# A Nanobody Against an ArsR/SmtB Family Transcription Factor

The target is an ArsR/SmtB family transcription factor from an unclassified *Roseibium*; the family consists largely of small bacterial DNA-binding repressors. The binder is a nanobody of 114 residues. Nothing here was measured in a laboratory: the structures and the binding outcomes alike are computational predictions.

Target sequence: MDRAFHALGDGTRREIISMLARSGAQSANQLRAPFNVAQPTISKHLKVLETAGLVRREVAGRVHLFHLETAPLQQAEDWIASHRSFWEGTLRRLDQFVGATDPEDGTS

Starting nanobody: QVQLVETGGGLVQPGGSLRLSCTASGFNSNYKSMTWYRQAPGKQRELVAVILLDDDETNYTDSVRGRFTISRDNTKNMVYLQMNSLKPEDTAVYYCNVPATDSWGQGTQVTVSS

Predicted starting complex, target first:
């Protein structure tokens, strides 16, 4: 879980995940093309994603195919959902404590 | 949802050749690769060959390199596996796959036996 949140904290890594979700397994060269950066930069991002379990590598000779793995994403989503429910409950209790008659969309 | 149909398997003697075909229906033009896998009895499914759909770059596992060739028809959603110099250890069910999906066809049986 901690590795998944760390890996998702980078804009390039989030885009790599989106590319894999949209287009399926790809090589490092295919993933690099839209970013117009050197190959080692993409390889470093892919290693972070792989260590987090968000991508899986499959090898055919010199071609390494990177597959998206969704299980760690589901775990992160579940954690966010549980804490969002907590914060929504806390915000309602705080609003009631202040005694305000604010509209529902005024809570923030 | 992609649907995959593999054909072209059969019984062949060692040293023989077969050409496998895969028809992919429901193919998304954004997909970036197609693959052939095989599974021998009692073994895990293994990657055999890959073709990258942007430039038709191909690659192979070491056990089939120089003997197998993956290709595709640019005007159709078809991929092929030409298998030459077949060996008994190539005996397996062969599957094509679009890695963006977890969908598998029935596969096609290849048996290499004298």

Both chains are numbered sequentially as shown, not by an antibody scheme.

In the starting model, the nanobody covers a helix and loop of the target (Arg22 to Gln30) and two strands with the turn between them (Arg56 to His67). From CDR1, the backbones of Asn30 and Lys32 hydrogen-bond to the target's Ser23, and the side chain of Ser33 reaches the backbone of Ala25. From CDR2, Asp54 hydrogen-bonds to Gln30, while Asn59 lies against Ala60 and Val63. The framework residues Tyr37 and Leu47 meet Glu58, and Val50 rests on Val63 and Leu65. Pro99, in CDR3, touches Ala25.

Each step below is compared with the parent sequence, meaning the best design up to that point.

## 1. N30H and S33V

Two CDR1 substitutions arrive together: N30H, beside the target's Ser23, and S33V, facing Ala25. The pair scores above the starting design and becomes the parent sequence. His30 keeps the hydrogen bond to Ser23, which comes from the backbone and so survives the change of side chain. Ser33 gives up its hydrogen bond to the backbone of Ala25, and Val33 makes only light contact with Ala25, Gln30 and Leu65. A nonpolar side chain may suit this partly greasy spot, but the two effects cannot be separated.

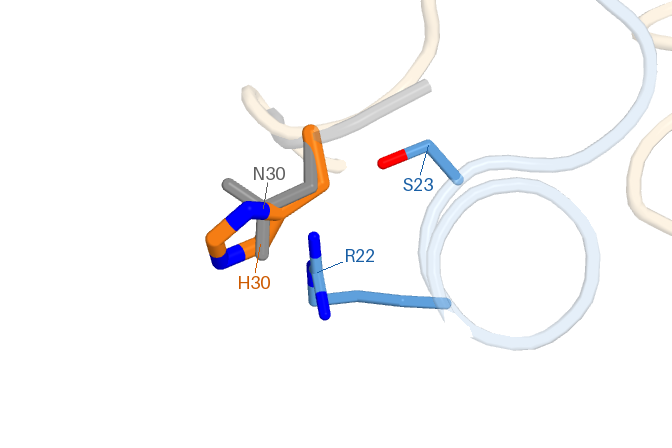
Close-up of N30H, with the old side chain in gray, the new one in orange and the target's Arg22 and Ser23 in blue. The close-ups each come from a single predicted structure, whose polar contacts are dashed; only those that persist from model to model count as bonds in the text.

## 2. N59G

The substitution N59G removes a whole side chain at the end of CDR2, next to the target's Ala60 and Val63. By the model, the new design is far more likely to bind, and it replaces the parent sequence. Asn59 had hydrogen-bonded to the backbone of Arg62 and rested on Val63; Gly59 only grazes Ala60 and Val63. Its neighbors gain instead: Glu57 forms a salt bridge with Arg62 and lies against Val63, and the backbones of Tyr60 and the target's Ala60 pair. Leu47 loses its contact with Ala60. Probably the missing side chain leaves room for the rest of the loop to settle closer.

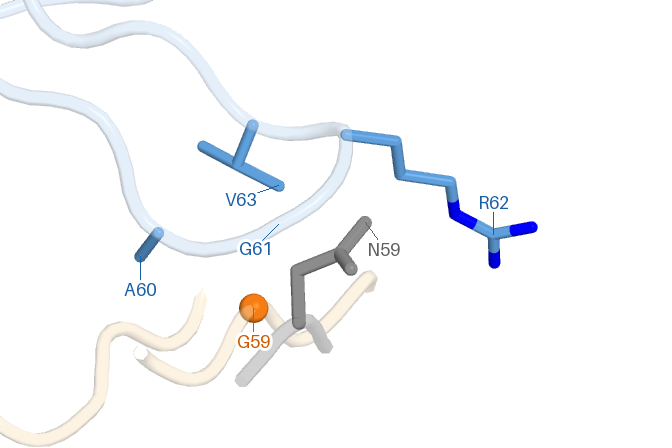
Close-up of N59G beside the target's Ala60, Gly61, Arg62 and Val63.

## 3. T35K and D54E

T35K places a long, positive side chain near the target's strands, while D54E lengthens the CDR2 acid that faces Gln30. Together they are expected to hurt binding, so the parent sequence stands. Lys35 does form a salt bridge with Glu58 and packs against Leu65, where Thr35 had made little contact. Glu54, however, loses the hydrogen bond and packing that Asp54 had with Gln30, and Tyr37 no longer rests on Glu58. The new salt bridge evidently does not make up for the whole change, though neither substitution can be blamed alone.

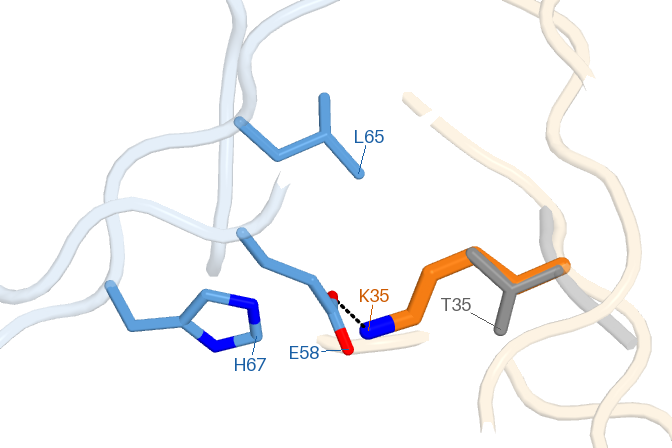
Close-up of T35K near the target's Glu58, Leu65 and His67.

## 4. T58E

T58E puts a negative charge in CDR2, between Glu57 and Gly59. The result scores level with the parent sequence, which is retained. Thr58 makes only slight contact with the target's Val63, and Glu58 does no more. The salt bridge between the binder's Glu57 and Arg62 disappears from the model, yet the prediction hardly moves. That suggests this salt bridge is not decisive by itself.

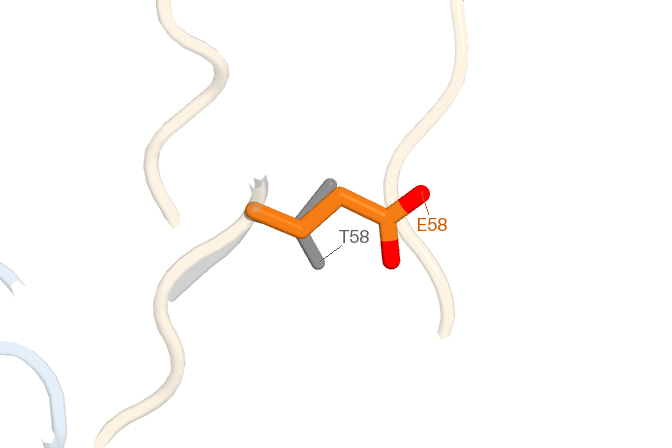
Close-up of T58E, where no target residue lies close enough to be drawn.

## 5. P99T

In CDR3, P99T swaps a rigid ring for a small polar side chain beside the target's Ala25. No real difference is predicted, and Pro99 stays. Pro99 shares a backbone hydrogen bond with Ala25 and lies against Ala25 and His67. Thr99 loses that bond and keeps only loose contact with Gly24, Ala25 and His67. The contacts alone would suggest a loss, so they do not explain the even result.

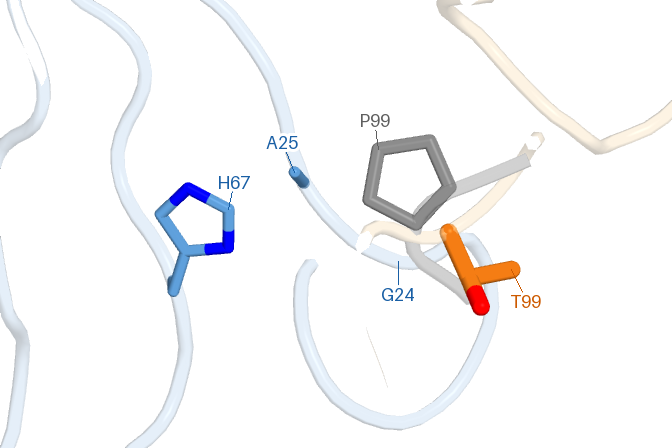
Close-up of P99T with the target's Gly24, Ala25 and His67.

## 6. P99R

P99R tries a long, positively charged side chain at the same CDR3 position. It too comes out about even with the parent sequence and is not carried forward. Arg99 retains the backbone pairing with Ala25, and its side chain adds hydrogen bonds to the backbones of Ala21 and Arg22 along with packing on Gly24. Pro99's contact with His67 is lost. One possible reason for the lack of gain is that the target's own Arg22 is positive too, which makes this a poor place for another such charge.

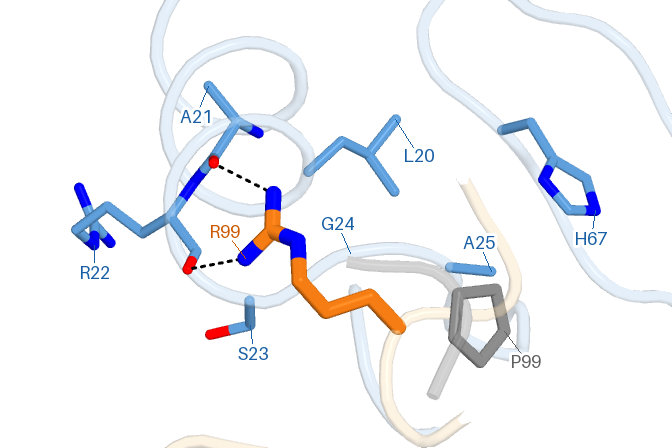
Close-up of P99R among the target's Leu20, Ala21, Arg22, Ser23, Gly24, Ala25 and His67.

## 7. L52F

L52F enlarges a CDR2 side chain that points toward the target's Ser27, Gln30, Val63 and Leu65. The model makes this design far less likely to bind, and Leu52 remains. Phe52 packs on all four of those residues, where Leu52 touches them only lightly. Elsewhere, Glu57 loses both its salt bridge with Arg62 and its contact with Val63, and the backbone pairing between Tyr60 and Ala60 breaks. The ring is probably too bulky here, filling its own site at its neighbors' expense.

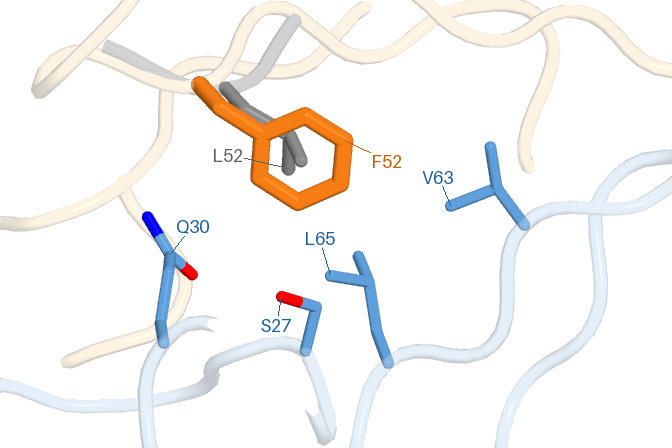
Close-up of L52F facing the target's Ser27, Gln30, Val63 and Leu65.

## 8. G59D

G59D returns a side chain, now a charged one, to the position next to the target's Ala60 and Val63. It scores below the parent sequence and is dropped. Asp59 gains a good deal locally: it packs on Ala60, Gly61 and Val63 and hydrogen-bonds to the backbones of Arg62 and Val63. But Glu57 loses its contacts with Arg62 and Val63, and Tyr60 its backbone bond with Ala60. As with Asn59, the side chain's own contacts seem to cost more than they return.

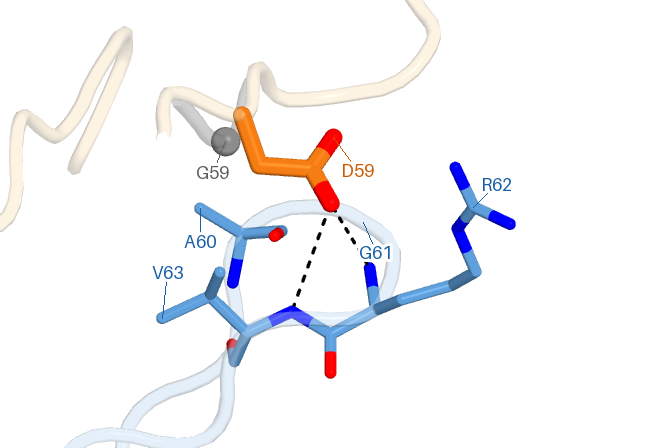
Close-up of G59D against the target's Ala60, Gly61, Arg62 and Val63.

## 9. L52T

L52T makes the CDR2 side chain at position 52 smaller and more polar. Its predicted binding is much the same as before, and Leu52 is kept. Thr52 packs on the target's Gln30 in place of Leu52's light touches on Ser27, Gln30, Val63 and Leu65, and Val33 now rests on Leu65. This edge of the site apparently accepts a modest side chain, whether greasy or polar.

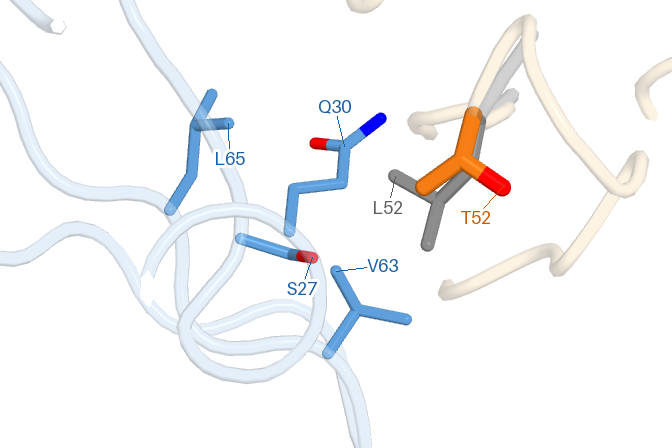
Close-up of L52T facing the target's Ser27, Gln30, Val63 and Leu65.

## 10. E57D and G59N

E57D shortens the CDR2 acid near the target's Arg62, and G59N restores the asparagine of the starting design. The pair is expected to hurt binding badly, and the parent sequence is unchanged. Asp57 makes no lasting contact, whereas Glu57 had bridged to Arg62 and packed on Val63. Asn59 rests on Val63, but Tyr60 loses its backbone bond with Ala60, and the binder's Arg65 now sits near Arg62, like charge facing like. Asn59 was already the weaker choice in step 2, so the share due to Asp57 remains unknown.

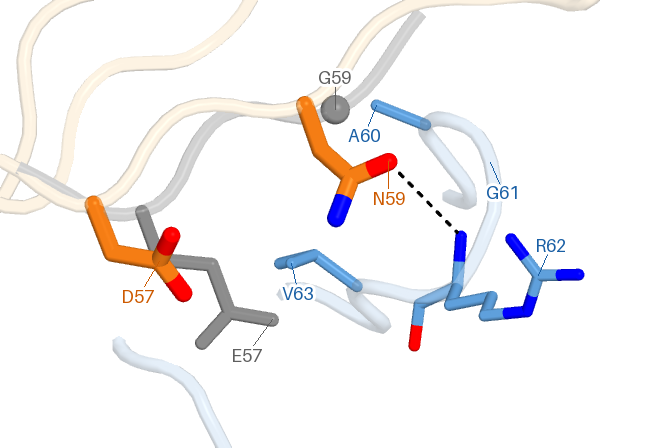
Close-up of G59N and E57D beside the target's Ala60, Gly61, Arg62 and Val63.

## 11. H30L

H30L exchanges the CDR1 histidine near the target's Ser23 for a purely nonpolar side chain. The two designs are practically tied, and His30 stays in place. The hydrogen bond to Ser23 persists because the backbone makes it. Two contacts farther off vanish, Glu57 with Arg62 and the backbone pairing of Pro99 with Ala25, without a matching drop in the prediction. The side chain at position 30 seems to matter little.

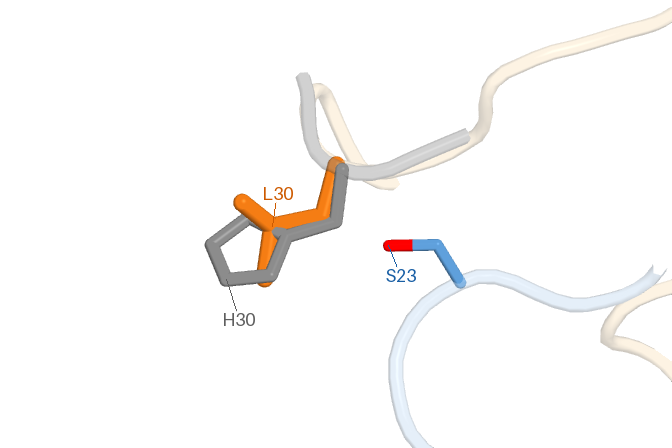
Close-up of H30L beside the target's Ser23.

## 12. D54Y and G59L

Both substitutions lie in CDR2: D54Y replaces the acid facing the target's Gln30 with a large aromatic, and G59L adds a branched, greasy side chain beside Ala60. This design scores far below the parent sequence and is set aside. The model cannot place either new residue reliably, so there are no trustworthy contacts from which to explain the fall. What is at stake is Asp54's hydrogen bond to Gln30 and the open space at Gly59, and the pairing hides which matters more.

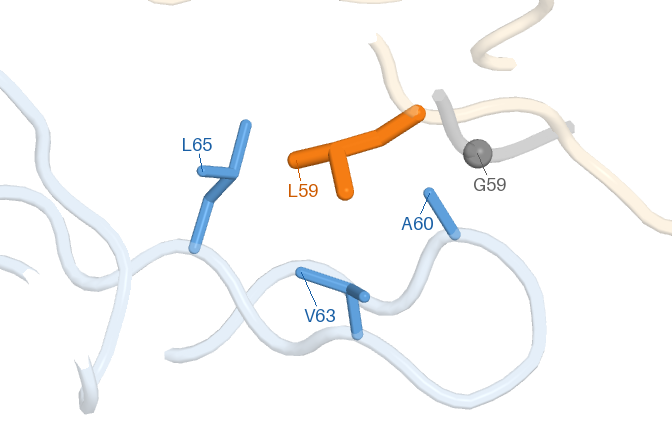
Close-up of G59L with the target's Ala60, Val63 and Leu65.

## 13. D54L and G59A

D54L takes the charge from position 54, and G59A adds the smallest possible side chain at 59. Binding is predicted to be far weaker, so neither change is adopted. Leu54 has no steady contact with the target; its nonpolar side chain cannot replace Asp54's hydrogen bond to Gln30. Ala59 packs on Ala60 and Val63, yet Glu57 comes away from Val63 and Tyr60 loses its backbone bond with Ala60. The effect of the alanine alone is not known.

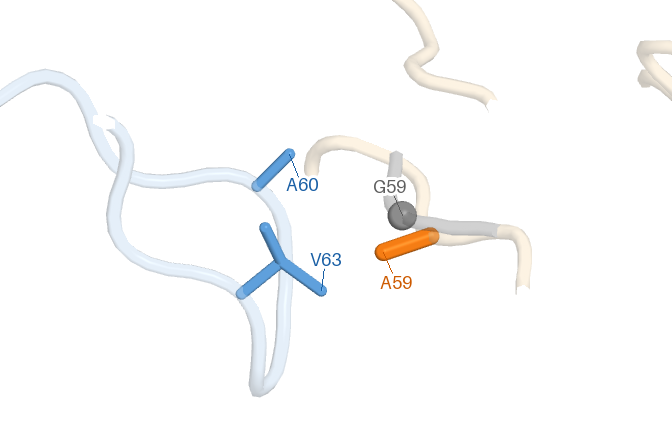
Close-up of G59A with the target's Ala60 and Val63.

## 14. A100V

A100V enlarges a small CDR3 side chain near the target's Ser23 and Gly24. The model sees no meaningful change, and Ala100 is retained. Val100 packs on both residues, where Ala100 merely brushes them. The added contact is small and falls on a polar serine and a bare glycine, which may be why it brings no benefit.

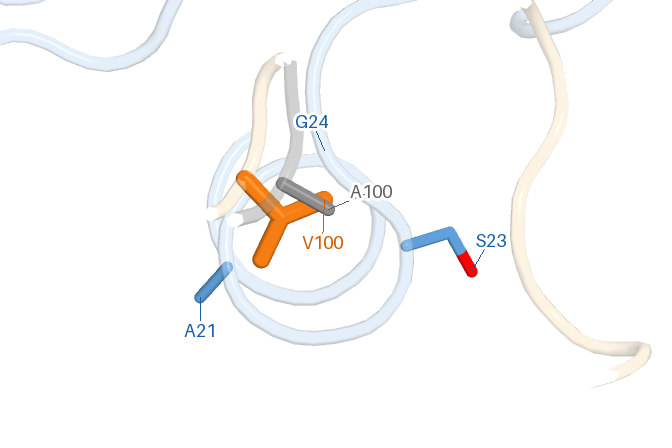
Close-up of A100V near the target's Ala21, Ser23 and Gly24.

## 15. G59W

G59W sets the largest natural side chain where the parent sequence has none. The design is much less likely to bind, by the model, and Gly59 is kept. Trp59 packs on the target's Ala60 and hydrogen-bonds to its backbone. In exchange, Val50 and Glu57 both lose their contact with Val63, and the backbone pairing of Tyr60 with Ala60 goes. Sheer size is the likely problem.

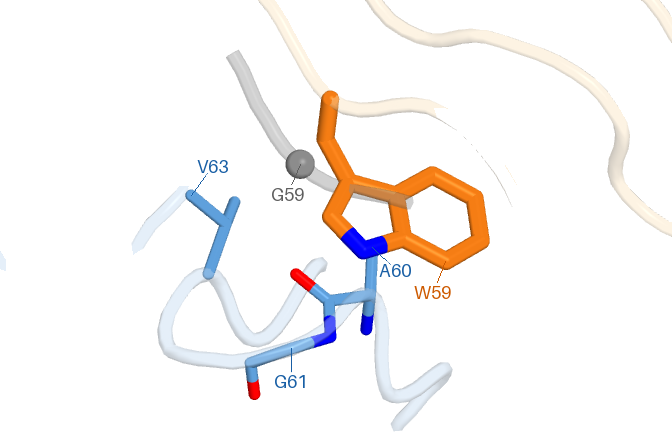
Close-up of G59W beside the target's Ala60, Gly61 and Val63.

## 16. G59P

G59P replaces the most flexible residue with the most rigid one. A large loss is predicted, and the parent sequence continues unaltered. Pro59 makes no steady contact with the target. Glu57 loses its salt bridge with Arg62 and its packing on Val63, and Tyr60 its backbone bond with Ala60. Proline's stiffness probably prevents the loop from taking the shape that glycine allows.

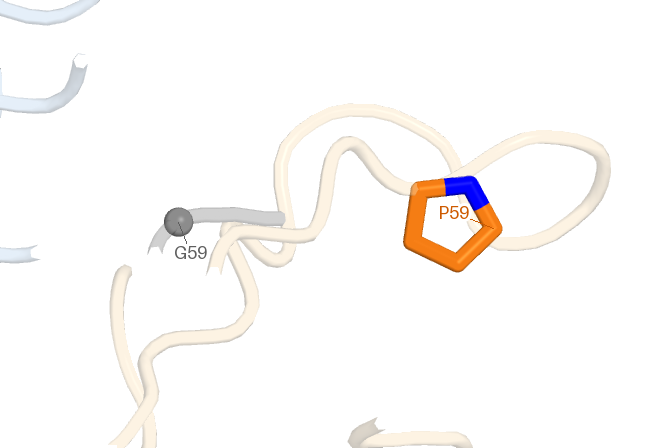
Close-up of G59P, with the old binder laid onto the new pose and no target residue close enough to be drawn.

## 17. P99G

P99G strips the side chain from the CDR3 position beside the target's Ala25. The design scores above its predecessor and becomes the new parent sequence. Gly99 keeps the backbone hydrogen bond with Ala25 while giving up Pro99's packing on Ala25 and His67. Perhaps the backbone pairing is what counts here, and a residue without a side chain accommodates it most easily.

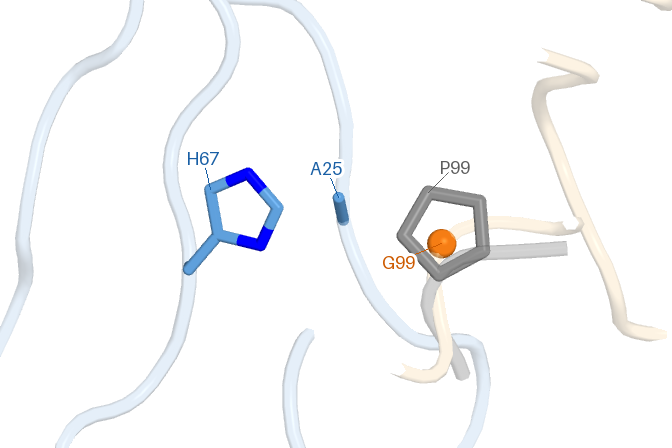
Close-up of P99G with the target's Ala25 and His67.

## 18. L53I

L53I is a subtle CDR2 substitution, trading one greasy side chain for another of equal size but different branching. It performs on a par with the parent sequence, which therefore stays. Both residues touch the target's Gln30 only faintly. The neighboring Asp54 loses its hydrogen bond and packing with Gln30 in this model, and the even score is not explained by the contacts.

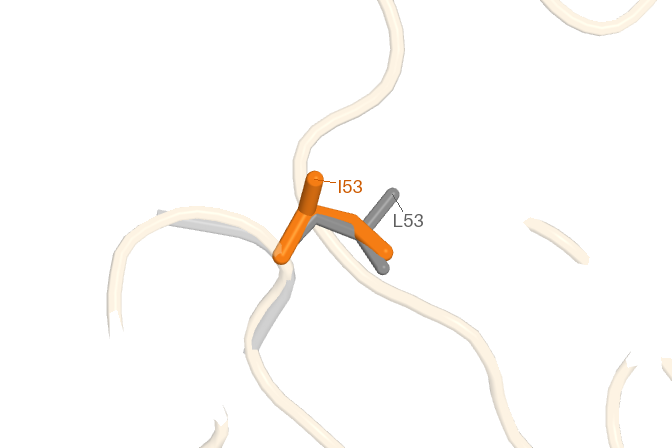
Close-up of L53I, where no target residue lies close enough to be drawn.

## The final design

The best design is the one reached at step 17, which carries N30H, S33V, N59G and P99G. It is predicted to bind far better than the starting nanobody, and its modelled interface is a confident one.

Final nanobody: QVQLVETGGGLVQPGGSLRLSCTASGFNSHYKVMTWYRQAPGKQRELVAVILLDDDETGYTDSVRGRFTISRDNTKNMVYLQMNSLKPEDTAVYYCNVGATDSWGQGTQVTVSS

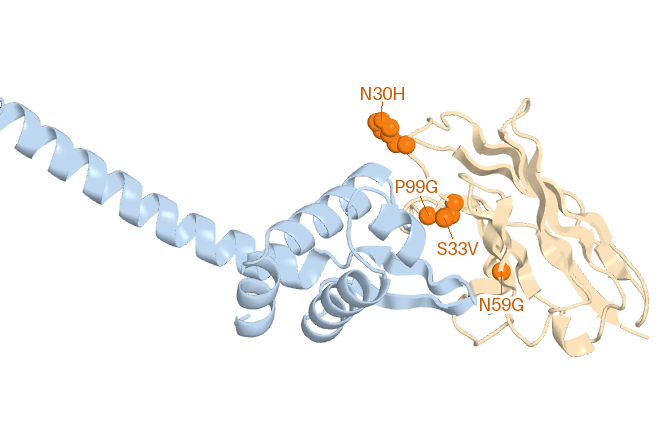
The whole final complex, with the target in pale blue, the binder in pale orange and the side chains that differ from the start as orange spheres.

## What this target wants from a binder

The predictions favor a nanobody that follows the target's surface closely, with small residues where the backbones meet. Position 59 gives the clearest lesson: glycine scores above asparagine, aspartate, tryptophan and proline, even when the replacement makes more contacts of its own. Leucine and alanine also appear in weak designs, but only alongside changes at position 54. At position 99, glycine is favored over proline, while threonine and arginine merely equal proline.

Position 52 accepts leucine or threonine but not the bulk of phenylalanine. At position 54, aspartate is the prudent choice for meeting Gln30; every replacement came with another substitution, and step 18 shows that losing this contact need not lower the score. Glutamate at 57 can reach Arg62 and Val63, though its shorter relative was tested only together with Asn59. Valine at 33 belongs to a favorable pair, so its own share is uncertain.

Around these lies a framework that was never varied: Tyr37 on Glu58, Leu47 on Glu58 and Ala60, Val50 on Val63 and Leu65, and Lys32 along Ser23, Gln26 and Gln30. Keeping it is sensible, though untested. Positions 30, 53, 58 and 100 tolerate the single changes tried and offer little leverage. Above all, the predictions advise against filling the space beside Ala60 and Val63 for the sake of one more contact, because neighboring residues tend to lose theirs.